The binder, an antibody Fv, covers a mostly helical surface and an adjoining C-terminal loop on a carboxymuconolactone decarboxylase family protein from Nonomuraea africana. All structures here are models, and every verdict on binding is a prediction drawn from them, not a measurement.

Target: MFGGRPPVEQIALLVAQENGCTYCVSAHTLRGSRMGLTAEELLRTRAAQDDDVHVGAVLALTQAIVRTAGRVDSAALATARAAGVTDEEVAEIVAHIALNTLSNYFSHVAEPDLDFPEVSA

Starting Fv: VH: QVQLVQSGGGVVQPRRSLRLSCAASGFTFSKYEMHWVRQAPGKGLEWVAVIDDDGEYQYYADSVKGRFTVSRDNSKNTLYLQMNSLRAEDTSVYYCAREFEDELGLLLNLGVFDTWGQGTLVTVSS VL: QPVLTQPPSASGSPGQRVTISCSGSSSDTEDLRVNWYQQLPGTAPKLLIYSNKRRPSGVPDRFSGSKSGTSASLAISGLQSEDEAVYYCAALDVTLKQDAVFGGGTKLTVL

Predicted starting complex, target first:
Amino acid sequence: MFGGRPPVEQIALLVAQENGCTYCVSAHTLRGSRMGLTAEELLRTRAAQDDDVHVGAVLALTQAIVRTAGRVDSAALATARAAGVTDEEVAEIVAHIALNTLSNYFSHVAEPDLDFPEVSA
Amino acid sequence: QVQLVQSGGGVVQPRRSLRLSCAASGFTFSKYEMHWVRQAPGKGLEWVAVIDDDGEYQYYADSVKGRFTVSRDNSKNTLYLQMNSLRAEDTSVYYCAREFEDELGLLLNLGVFDTWGQGTLVTVSS
Amino acid sequence: QPVLTQPPSASGSPGQRVTISCSGSSSDTEDLRVNWYQQLPGTAPKLLIYSNKRRPSGVPDRFSGSKSGTSASLAISGLQSEDEAVYYCAALDVTLKQDAVFGGGTKLTVL
Repeated sequence: MFGGRPPVEQIALLVAQENGCTYCVSAHTLRGSRMGLTAEELLRTRAAQDDDVHVGAVLALTQAIVRTAGRVDSAALATARAAGVTDEEVAEIVAHIALNTLSNYFSHVAEPDLDFPEVSA
Repeated sequence: QVQLVQSGGGVVQPRRSLRLSCAASGFTFSKYEMHWVRQAPGKGLEWVAVIDDDGEYQYYADSVKGRFTVSRDNSKNTLYLQMNSLRAEDTSVYYCAREFEDELGLLLNLGVFDTWGQGTLVTVSS
Repeated sequence: QPVLTQPPSASGSPGQRVTISCSGSSSDTEDLRVNWYQQLPGTAPKLLIYSNKRRPSGVPDRFSGSKSGTSASLAISGLQSEDEAVYYCAALDVTLKQDAVFGGGTKLTVL
């Protein structure tokens, strides 16, 4: 499983980028920067890149899964596995894509006049 | 009832220290990010600091970075602000604030301060 | 860095409608989610509007928020004397790494 918060936040940022949720990109960029990611690292994350070979492979696979709706070709999976992405990490990537897509879609749908759970004053 | 009760303010001389407390009740404190916001007399609101729900990450406004430390004790439901090397410009009413947290974790409503403490005056004066 | 600009003051008569603006400084503020806080004299701020237009439970529906492009507005209809307060807008600032950067505040006077 992913050991720290930064790779999980990087997946969240990339999924928001791919789903076109501009507010979500801003929110995850802020959270990532508080975890010590530089502005340059965050920009690379939005392009599915990282200088760490393993994290870069995680992000590349994340992008491939989002763009194909999970119908990733075997070459992309083989490339990720060659870079050390485990089956457990593939499952975790899919789970985080699902969670963040749900959040991104709620963000898009909520911008029109829809009722969502309210904050108590 | 959700409540934040503050204590610890007062009048201090420059370069001295003061610690503020913010006691939480009526909610699961350990699930919420907590903030400090201050207001100089006759002036607007200024964000000061944030600490995440388990206390792993803290971040500060540039005006206080290196001098102030935010902390929390989740076993005591209490938020703290340690203010060192105080300056005249730190004179303000200090508010603790709870950031809204969606129960399902689906909404990214950052900066929604749904509960505020009553405020604590800190006066830095020679 | 987005600066949130509010008029320093506004006024209206009882029963009237008043709007208070909150403007970002650039095109990247089109995606702003603006929160509004009411601060009655001598009290802590209170959340009034979140996410541009959402009203927390317990806030009367005569308070409403809207956003168009880089500008957000708070509208108060049926103005009452107890609405006399300072109103702050706030939004996320990624560069300053702050969940909230506040506008300068608008002092509303009920005539």

Numbering is sequential along each chain and follows no antibody scheme. Binder residues carry VH or VL, and all others belong to the target. Each mutant is made from, and compared with, the best design so far, called the incumbent.

At the start, VH CDR-H3 lies against Tyr23, Ala27, Leu102 and Phe106, while CDR-H2 meets Arg5 and Arg34. VL CDR-L3 covers the helix from Ser26 to Arg34, and CDR-L2 follows the C-terminal loop.

Q: What does VL Leu92Met do in CDR-L3?

A: Predicted affinity is higher, and this mutant becomes the incumbent. The leucine rests on Ser26 and Leu30. Methionine keeps both and also reaches Tyr23 and Ala27, while VH Leu110 gains contact with Leu30. A longer, flexible, nonpolar side chain seems to fit this helix face more fully.

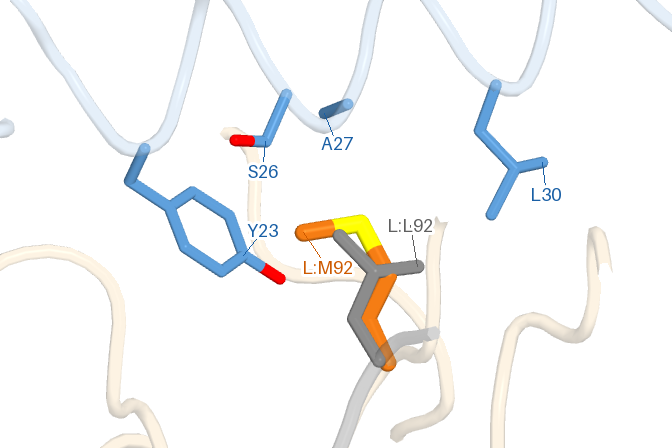
VL Leu92Met beside Tyr23, Ser26, Ala27 and Leu30, with the old side chain gray, the new one orange and target residues blue, as in all close-ups. Each close-up shows one of several predicted models, with close polar atoms joined by dashes; some don't hold up in repeat predictions, and the text doesn't count them.

Q: How does VL Asp99Gly, in the same loop, fare?

A: It is computed to be strongly unfavorable. The aspartate forms a salt bridge with Arg34, and the mutant has no reliably modeled pose. Losing the charge is a likely cause, although glycine may also loosen the loop.

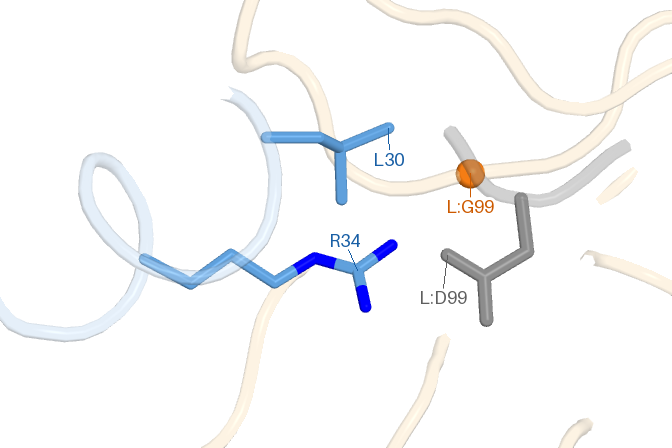
VL Asp99Gly, laid onto the earlier pose, near Leu30 and Arg34.

Q: What follows from VH Tyr57Pro in CDR-H2?

A: Predicted affinity is lower. Tyrosine lies against Arg5 and Met35, whereas proline only grazes Arg34. The salt bridge from VH Asp54 to Arg5 also goes, as does VH Leu110's contact with Leu30. Proline probably both removes a broad packing surface and disturbs the loop.

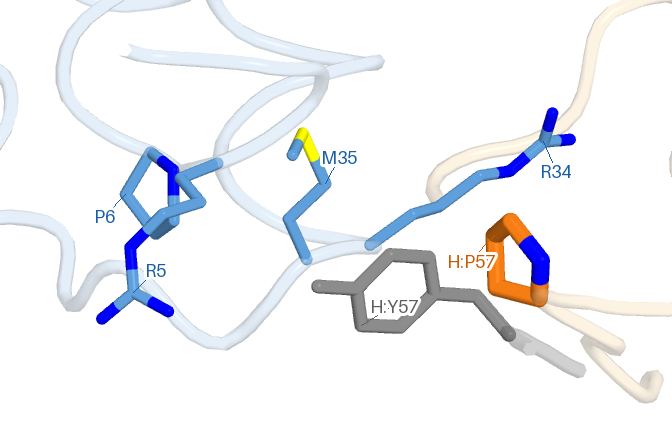
VH Tyr57Pro with Arg5, Pro6, Arg34 and Met35.

Q: What about VH Asp52Gln + VH Asp53Met + VL Ser57Met?

A: The combination is computed to be unfavorable. Both aspartates pair with Arg5, but their neutral replacements make no lasting contact, and VH Tyr57 leaves Arg5 too. VL position 57 merely trades a light touch on Glu118 for one on Ser120. VH Glu33 gains a salt bridge to Arg34, while VL Asp31 comes near the like-charged Glu111. Weaker engagement of Arg5 is a plausible cause, though no change is tested alone.

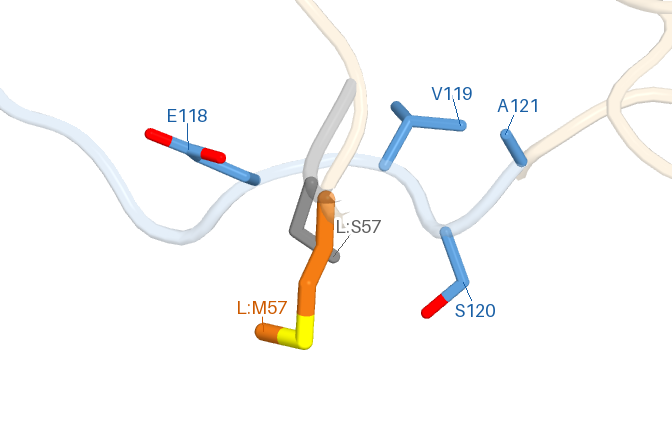
VL Ser57Met near Glu118, Val119, Ser120 and Ala121.

Q: Where does VH Gly105Thr + VL Arg33Phe + VL Pro56Trp lead?

A: To a much lower predicted affinity, with no dependable pose. In the incumbent, VL Arg33 lies on Tyr23 and hydrogen-bonds to Ser107, a bond that a phenylalanine side chain cannot make. VH Gly105 and VL Pro56 only brush Ser103 and Glu118, respectively. Any of these changes could be responsible.

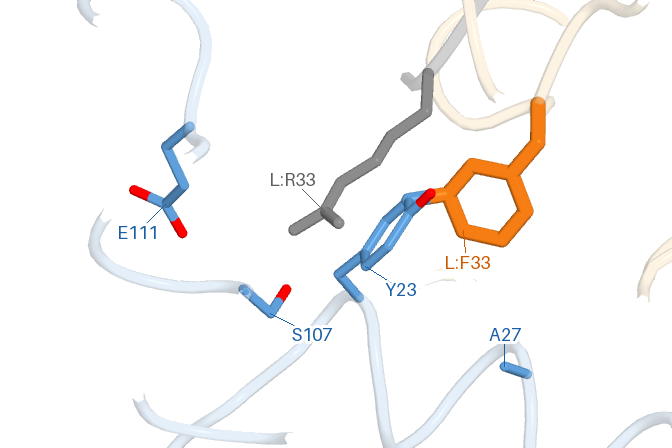
VL Arg33Phe among Tyr23, Ala27, Ser107 and Glu111.

Q: And VL Pro56Tyr on its own?

A: This change is computed to be unfavorable. Proline's faint contact with Glu118 disappears, and the tyrosine finds no steady partner. VH Leu108 actually gains packing and a backbone hydrogen bond with Tyr23, so the contacts do not readily explain the result.

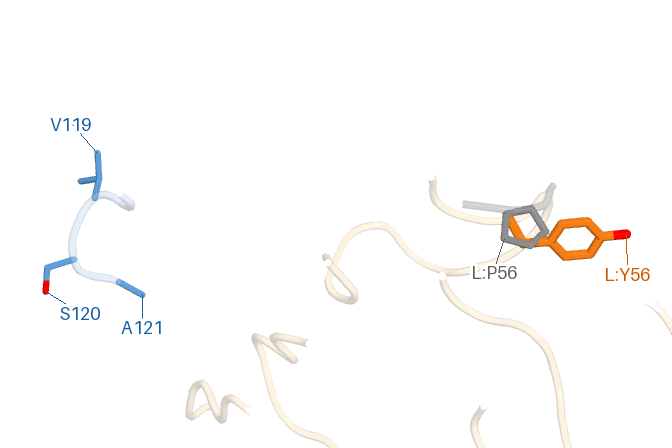
VL Pro56Tyr near Val119, Ser120 and Ala121.

Q: What is the effect of VH Tyr59Glu in CDR-H2?

A: Predicted affinity is far lower, and the model settles on no convincing pose. The tyrosine packs against Arg34. An acid might seem a natural partner for arginine, but this position appears to depend on the shape of the tyrosine, which a negative charge does not replace.

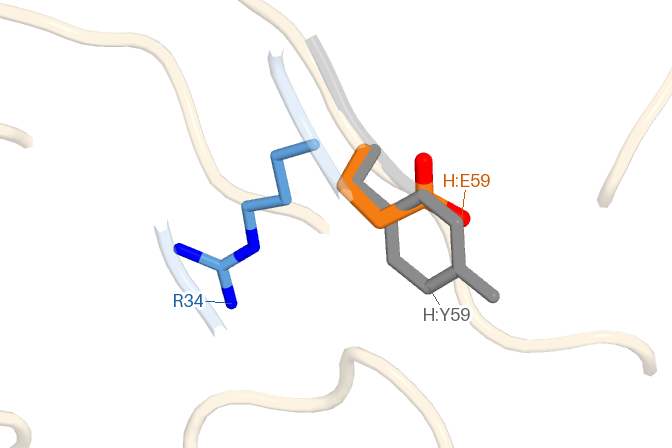
VH Tyr59Glu, laid onto the earlier pose, beside Arg34.

Q: How does VH Asp52Asn + VH Tyr59Leu + VH Leu106Phe compare?

A: It is computed to be highly unfavorable, again without a trustworthy pose. The changes remove a charge paired with Arg5, take the ring away from Arg34, and enlarge a residue seated on Leu102 and Phe106. Their separate costs cannot be told apart.

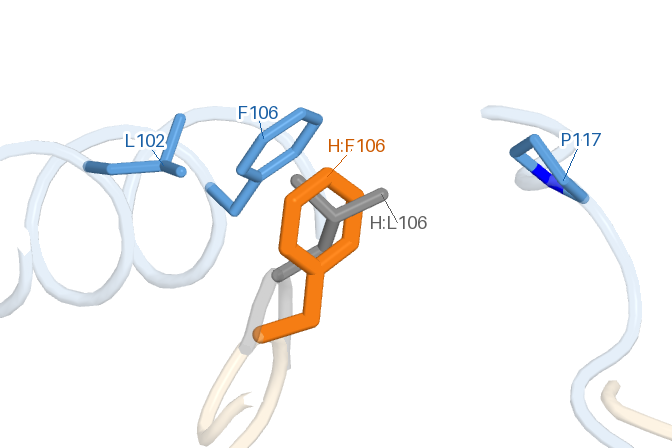
VH Leu106Phe with Leu102, Phe106 and Pro117.

Q: What happens with VH Tyr59Trp + VL Ser57Val + VL Val94Tyr?

A: Predicted affinity is much lower. The pose shifts, and VL position 94 moves from Ser26 and Thr29 to Leu30, Phe116 and Pro117. VH Trp59 loses the tyrosine's contact with Arg34, and VL Val57 loses the serine's slight one with Glu118. Despite gains elsewhere, including a VH Glu33 bridge to Arg34, VH Leu108 leaves Cys24, Ala27 and His28. The larger rings may push the binder out of place, but neither is isolated.

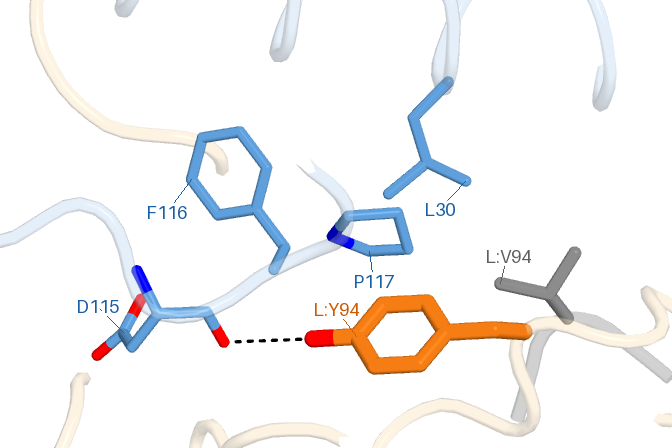
VL Val94Tyr, with the old binder laid onto the new pose, near Leu30, Asp115, Phe116 and Pro117.

Q: What does VH Asn109Thr do in CDR-H3?

A: Predicted affinity is essentially unchanged, so the incumbent stays. Both small polar residues just skim Tyr23. VL Lys53 loses a hydrogen bond to the Pro112 backbone at no evident cost.

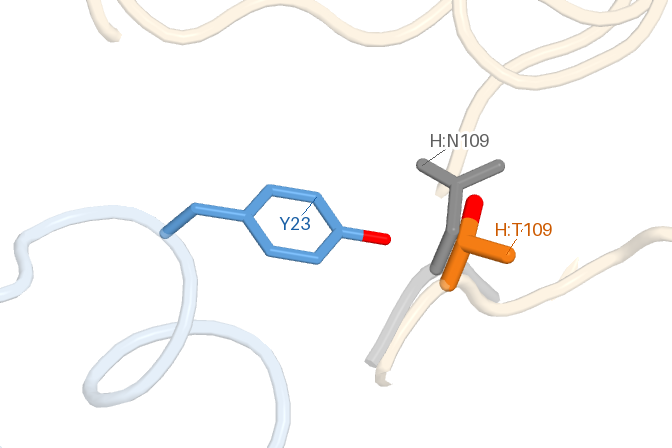
VH Asn109Thr beside Tyr23.

Q: What comes of VH Asp54His in CDR-H2?

A: It is computed to be favorable and is carried forward. A salt bridge to Arg5 becomes a hydrogen bond, and VH Glu33 gains a bridge to Arg34. With VH Asp52 and VH Asp53 still present, histidine may ease the crowding of negative charge while holding Arg5. The VH Glu33 bridge also appears in rejected mutants, so it guarantees nothing by itself.

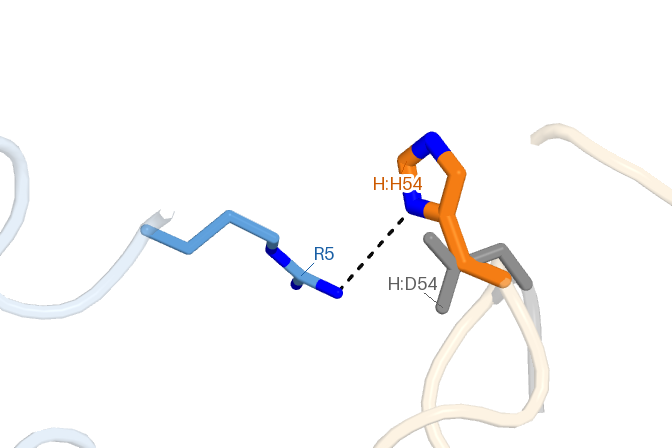
VH Asp54His beside Arg5.

Q: How does VH Gly105Leu + VH Leu108Tyr + VL Asp31Glu turn out?

A: Predicted affinity is sharply lower. VH Tyr108 keeps the leucine's contacts with Cys24, Ala27 and His28, adds Tyr23 and Ser103, and hydrogen-bonds to His28. VH Leu105 makes a backbone hydrogen bond to Ser103. However, VL Glu31 gives up the aspartate's packing and hydrogen bond with Tyr23 for contact with Thr22. VH Leu106 leaves Leu102, and the hydrogen bonds from VH Leu110 to Tyr23 and from VL Arg54 to Ala110 disappear. Added bulk may gain local contacts while unseating the neighbors.

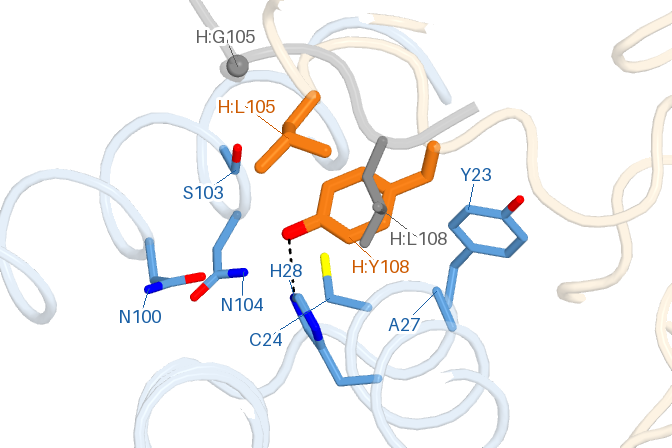
VH Leu108Tyr + VH Gly105Leu among Tyr23, Cys24, Ala27, His28, Asn100, Ser103 and Asn104.

Q: What about VL Lys53Phe in CDR-L2?

A: The change is computed to be very unfavorable. Lysine only brushes Ala110 and Pro112, whereas phenylalanine packs against Pro112, but the pose moves. Some new contacts form, yet VH His54 loses Arg5, VL Met92 leaves Tyr23, and VH Leu110 loses its hydrogen bond to Tyr23. A flexible, positive side chain probably suits this acidic loop better than a rigid ring.

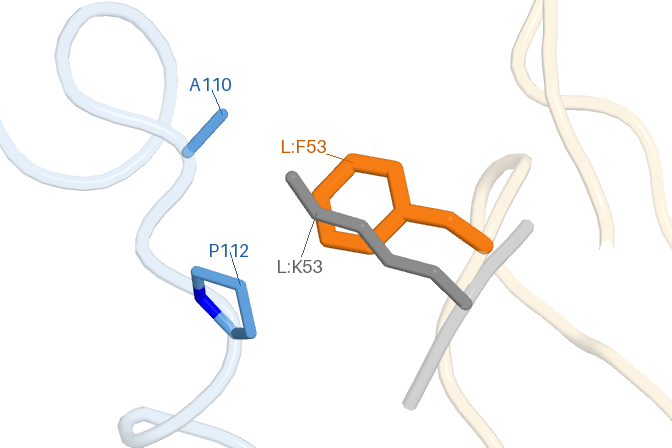
VL Lys53Phe near Ala110 and Pro112.

Q: What is the result of VH Leu107Ile in CDR-H3?

A: It is computed to be roughly neutral and is not kept. Contact moves from Phe106 to Phe116, and VH Asp114 picks up Val119. Either aliphatic side chain seems able to find an aromatic partner here.

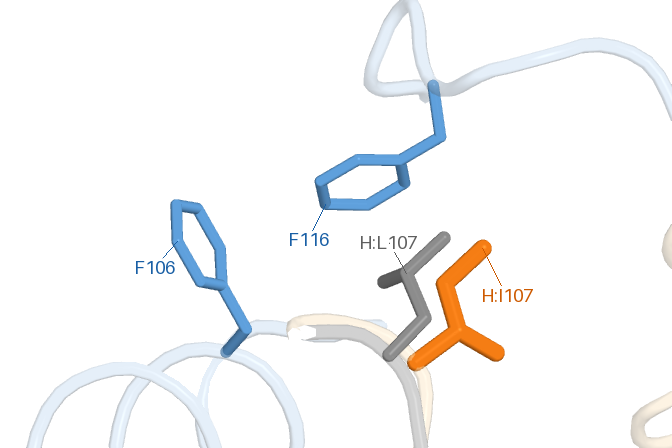
VH Leu107Ile with Phe106 and Phe116.

Q: How does VH Asn109Asp + VL Thr95Asn + VL Gln98Gly fare?

A: Predicted affinity is far lower. VH position 109 still skims Tyr23, and VL position 95 still has no steady partner. VL Gly98 replaces a faint touch on Leu30 with a backbone hydrogen bond to Arg34. Elsewhere, VH Glu99 gains a bridge to Arg34, the backbone bond to Tyr23 passes from VH Leu110 to VH Leu108, and VL Arg33 loses Ser107. These mixed shifts do not clearly account for so large a drop.

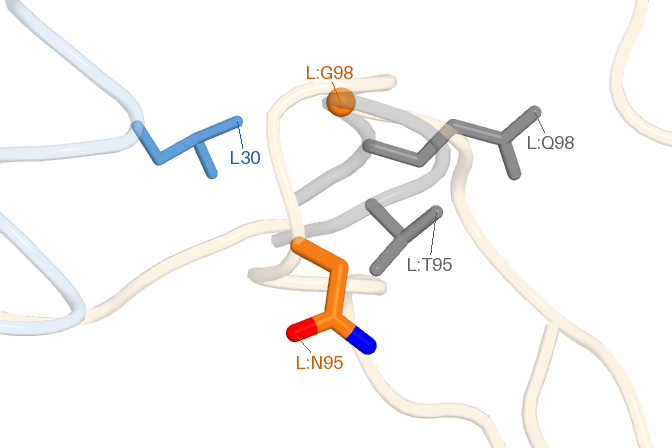
VL Gln98Gly + VL Thr95Asn, with Leu30 shown.

Q: What does VH Leu110Ile + VH Gly111Asp + VL Pro56His do?

A: The combination is computed to be favorable and becomes the incumbent. In a shifted pose, VH Ile110 keeps Ala27 and Leu30 and adds Arg34, though it loses the backbone bond to Tyr23. VH Asp111 forms a salt bridge with Arg34, and VL His56 packs against and hydrogen-bonds to Glu118, where the old residues had no steady contact. VH Glu99 also pairs with Arg34, while VL Val94 leaves Ser26 and Thr29. Better polar matching at Arg34 and Glu118 is a reasonable inference, but the credit is shared.

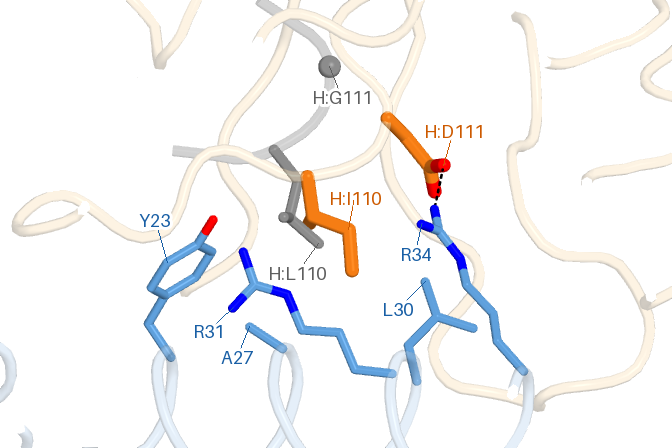
VH Leu110Ile + VH Gly111Asp with Tyr23, Ala27, Leu30, Arg31 and Arg34.

The best design overall carries VH Asp54His + VH Leu110Ile + VH Gly111Asp + VL Pro56His + VL Leu92Met. Its interface is confidently modeled, and its predicted affinity is much higher than that of the starting Fv.

Final Fv: VH: QVQLVQSGGGVVQPRRSLRLSCAASGFTFSKYEMHWVRQAPGKGLEWVAVIDDHGEYQYYADSVKGRFTVSRDNSKNTLYLQMNSLRAEDTSVYYCAREFEDELGLLLNIDVFDTWGQGTLVTVSS VL: QPVLTQPPSASGSPGQRVTISCSGSSSDTEDLRVNWYQQLPGTAPKLLIYSNKRRHSGVPDRFSGSKSGTSASLAISGLQSEDEAVYYCAAMDVTLKQDAVFGGGTKLTVL

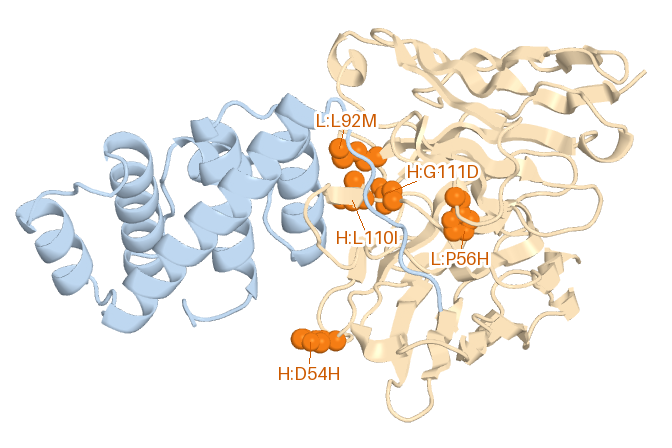
The whole final complex, with the target pale blue, the binder pale orange and side chains that differ from the start as orange spheres.

Against this target, the predictions favor a nonpolar center flanked by well-placed charges. Methionine at VL 92 and aliphatic residues at VH 106, 107, 108 and 110 cover the surface around Tyr23, Ala27, Leu30, Leu102, Phe106 and Phe116. Arg34 is best served by acids, notably VL Asp99, joined by VH Glu33, VH Glu99 and VH Asp111, with VH Tyr59 packed alongside. Arg5 suits VH Asp52 and VH Asp53, together with VH His54 and the ring of VH Tyr57. The acidic C-terminal loop pairs with basic or polar residues such as VL Lys53, VL Arg54 and VL His56.

The predictions argue against removing VL Asp99, replacing VH Tyr57 with proline or VH Tyr59 with glutamate, and putting phenylalanine at VL 53 or tyrosine at VL 56. They also counsel caution with extra bulk in CDR-H3, since a residue can gain contacts while the interface as a whole fares worse.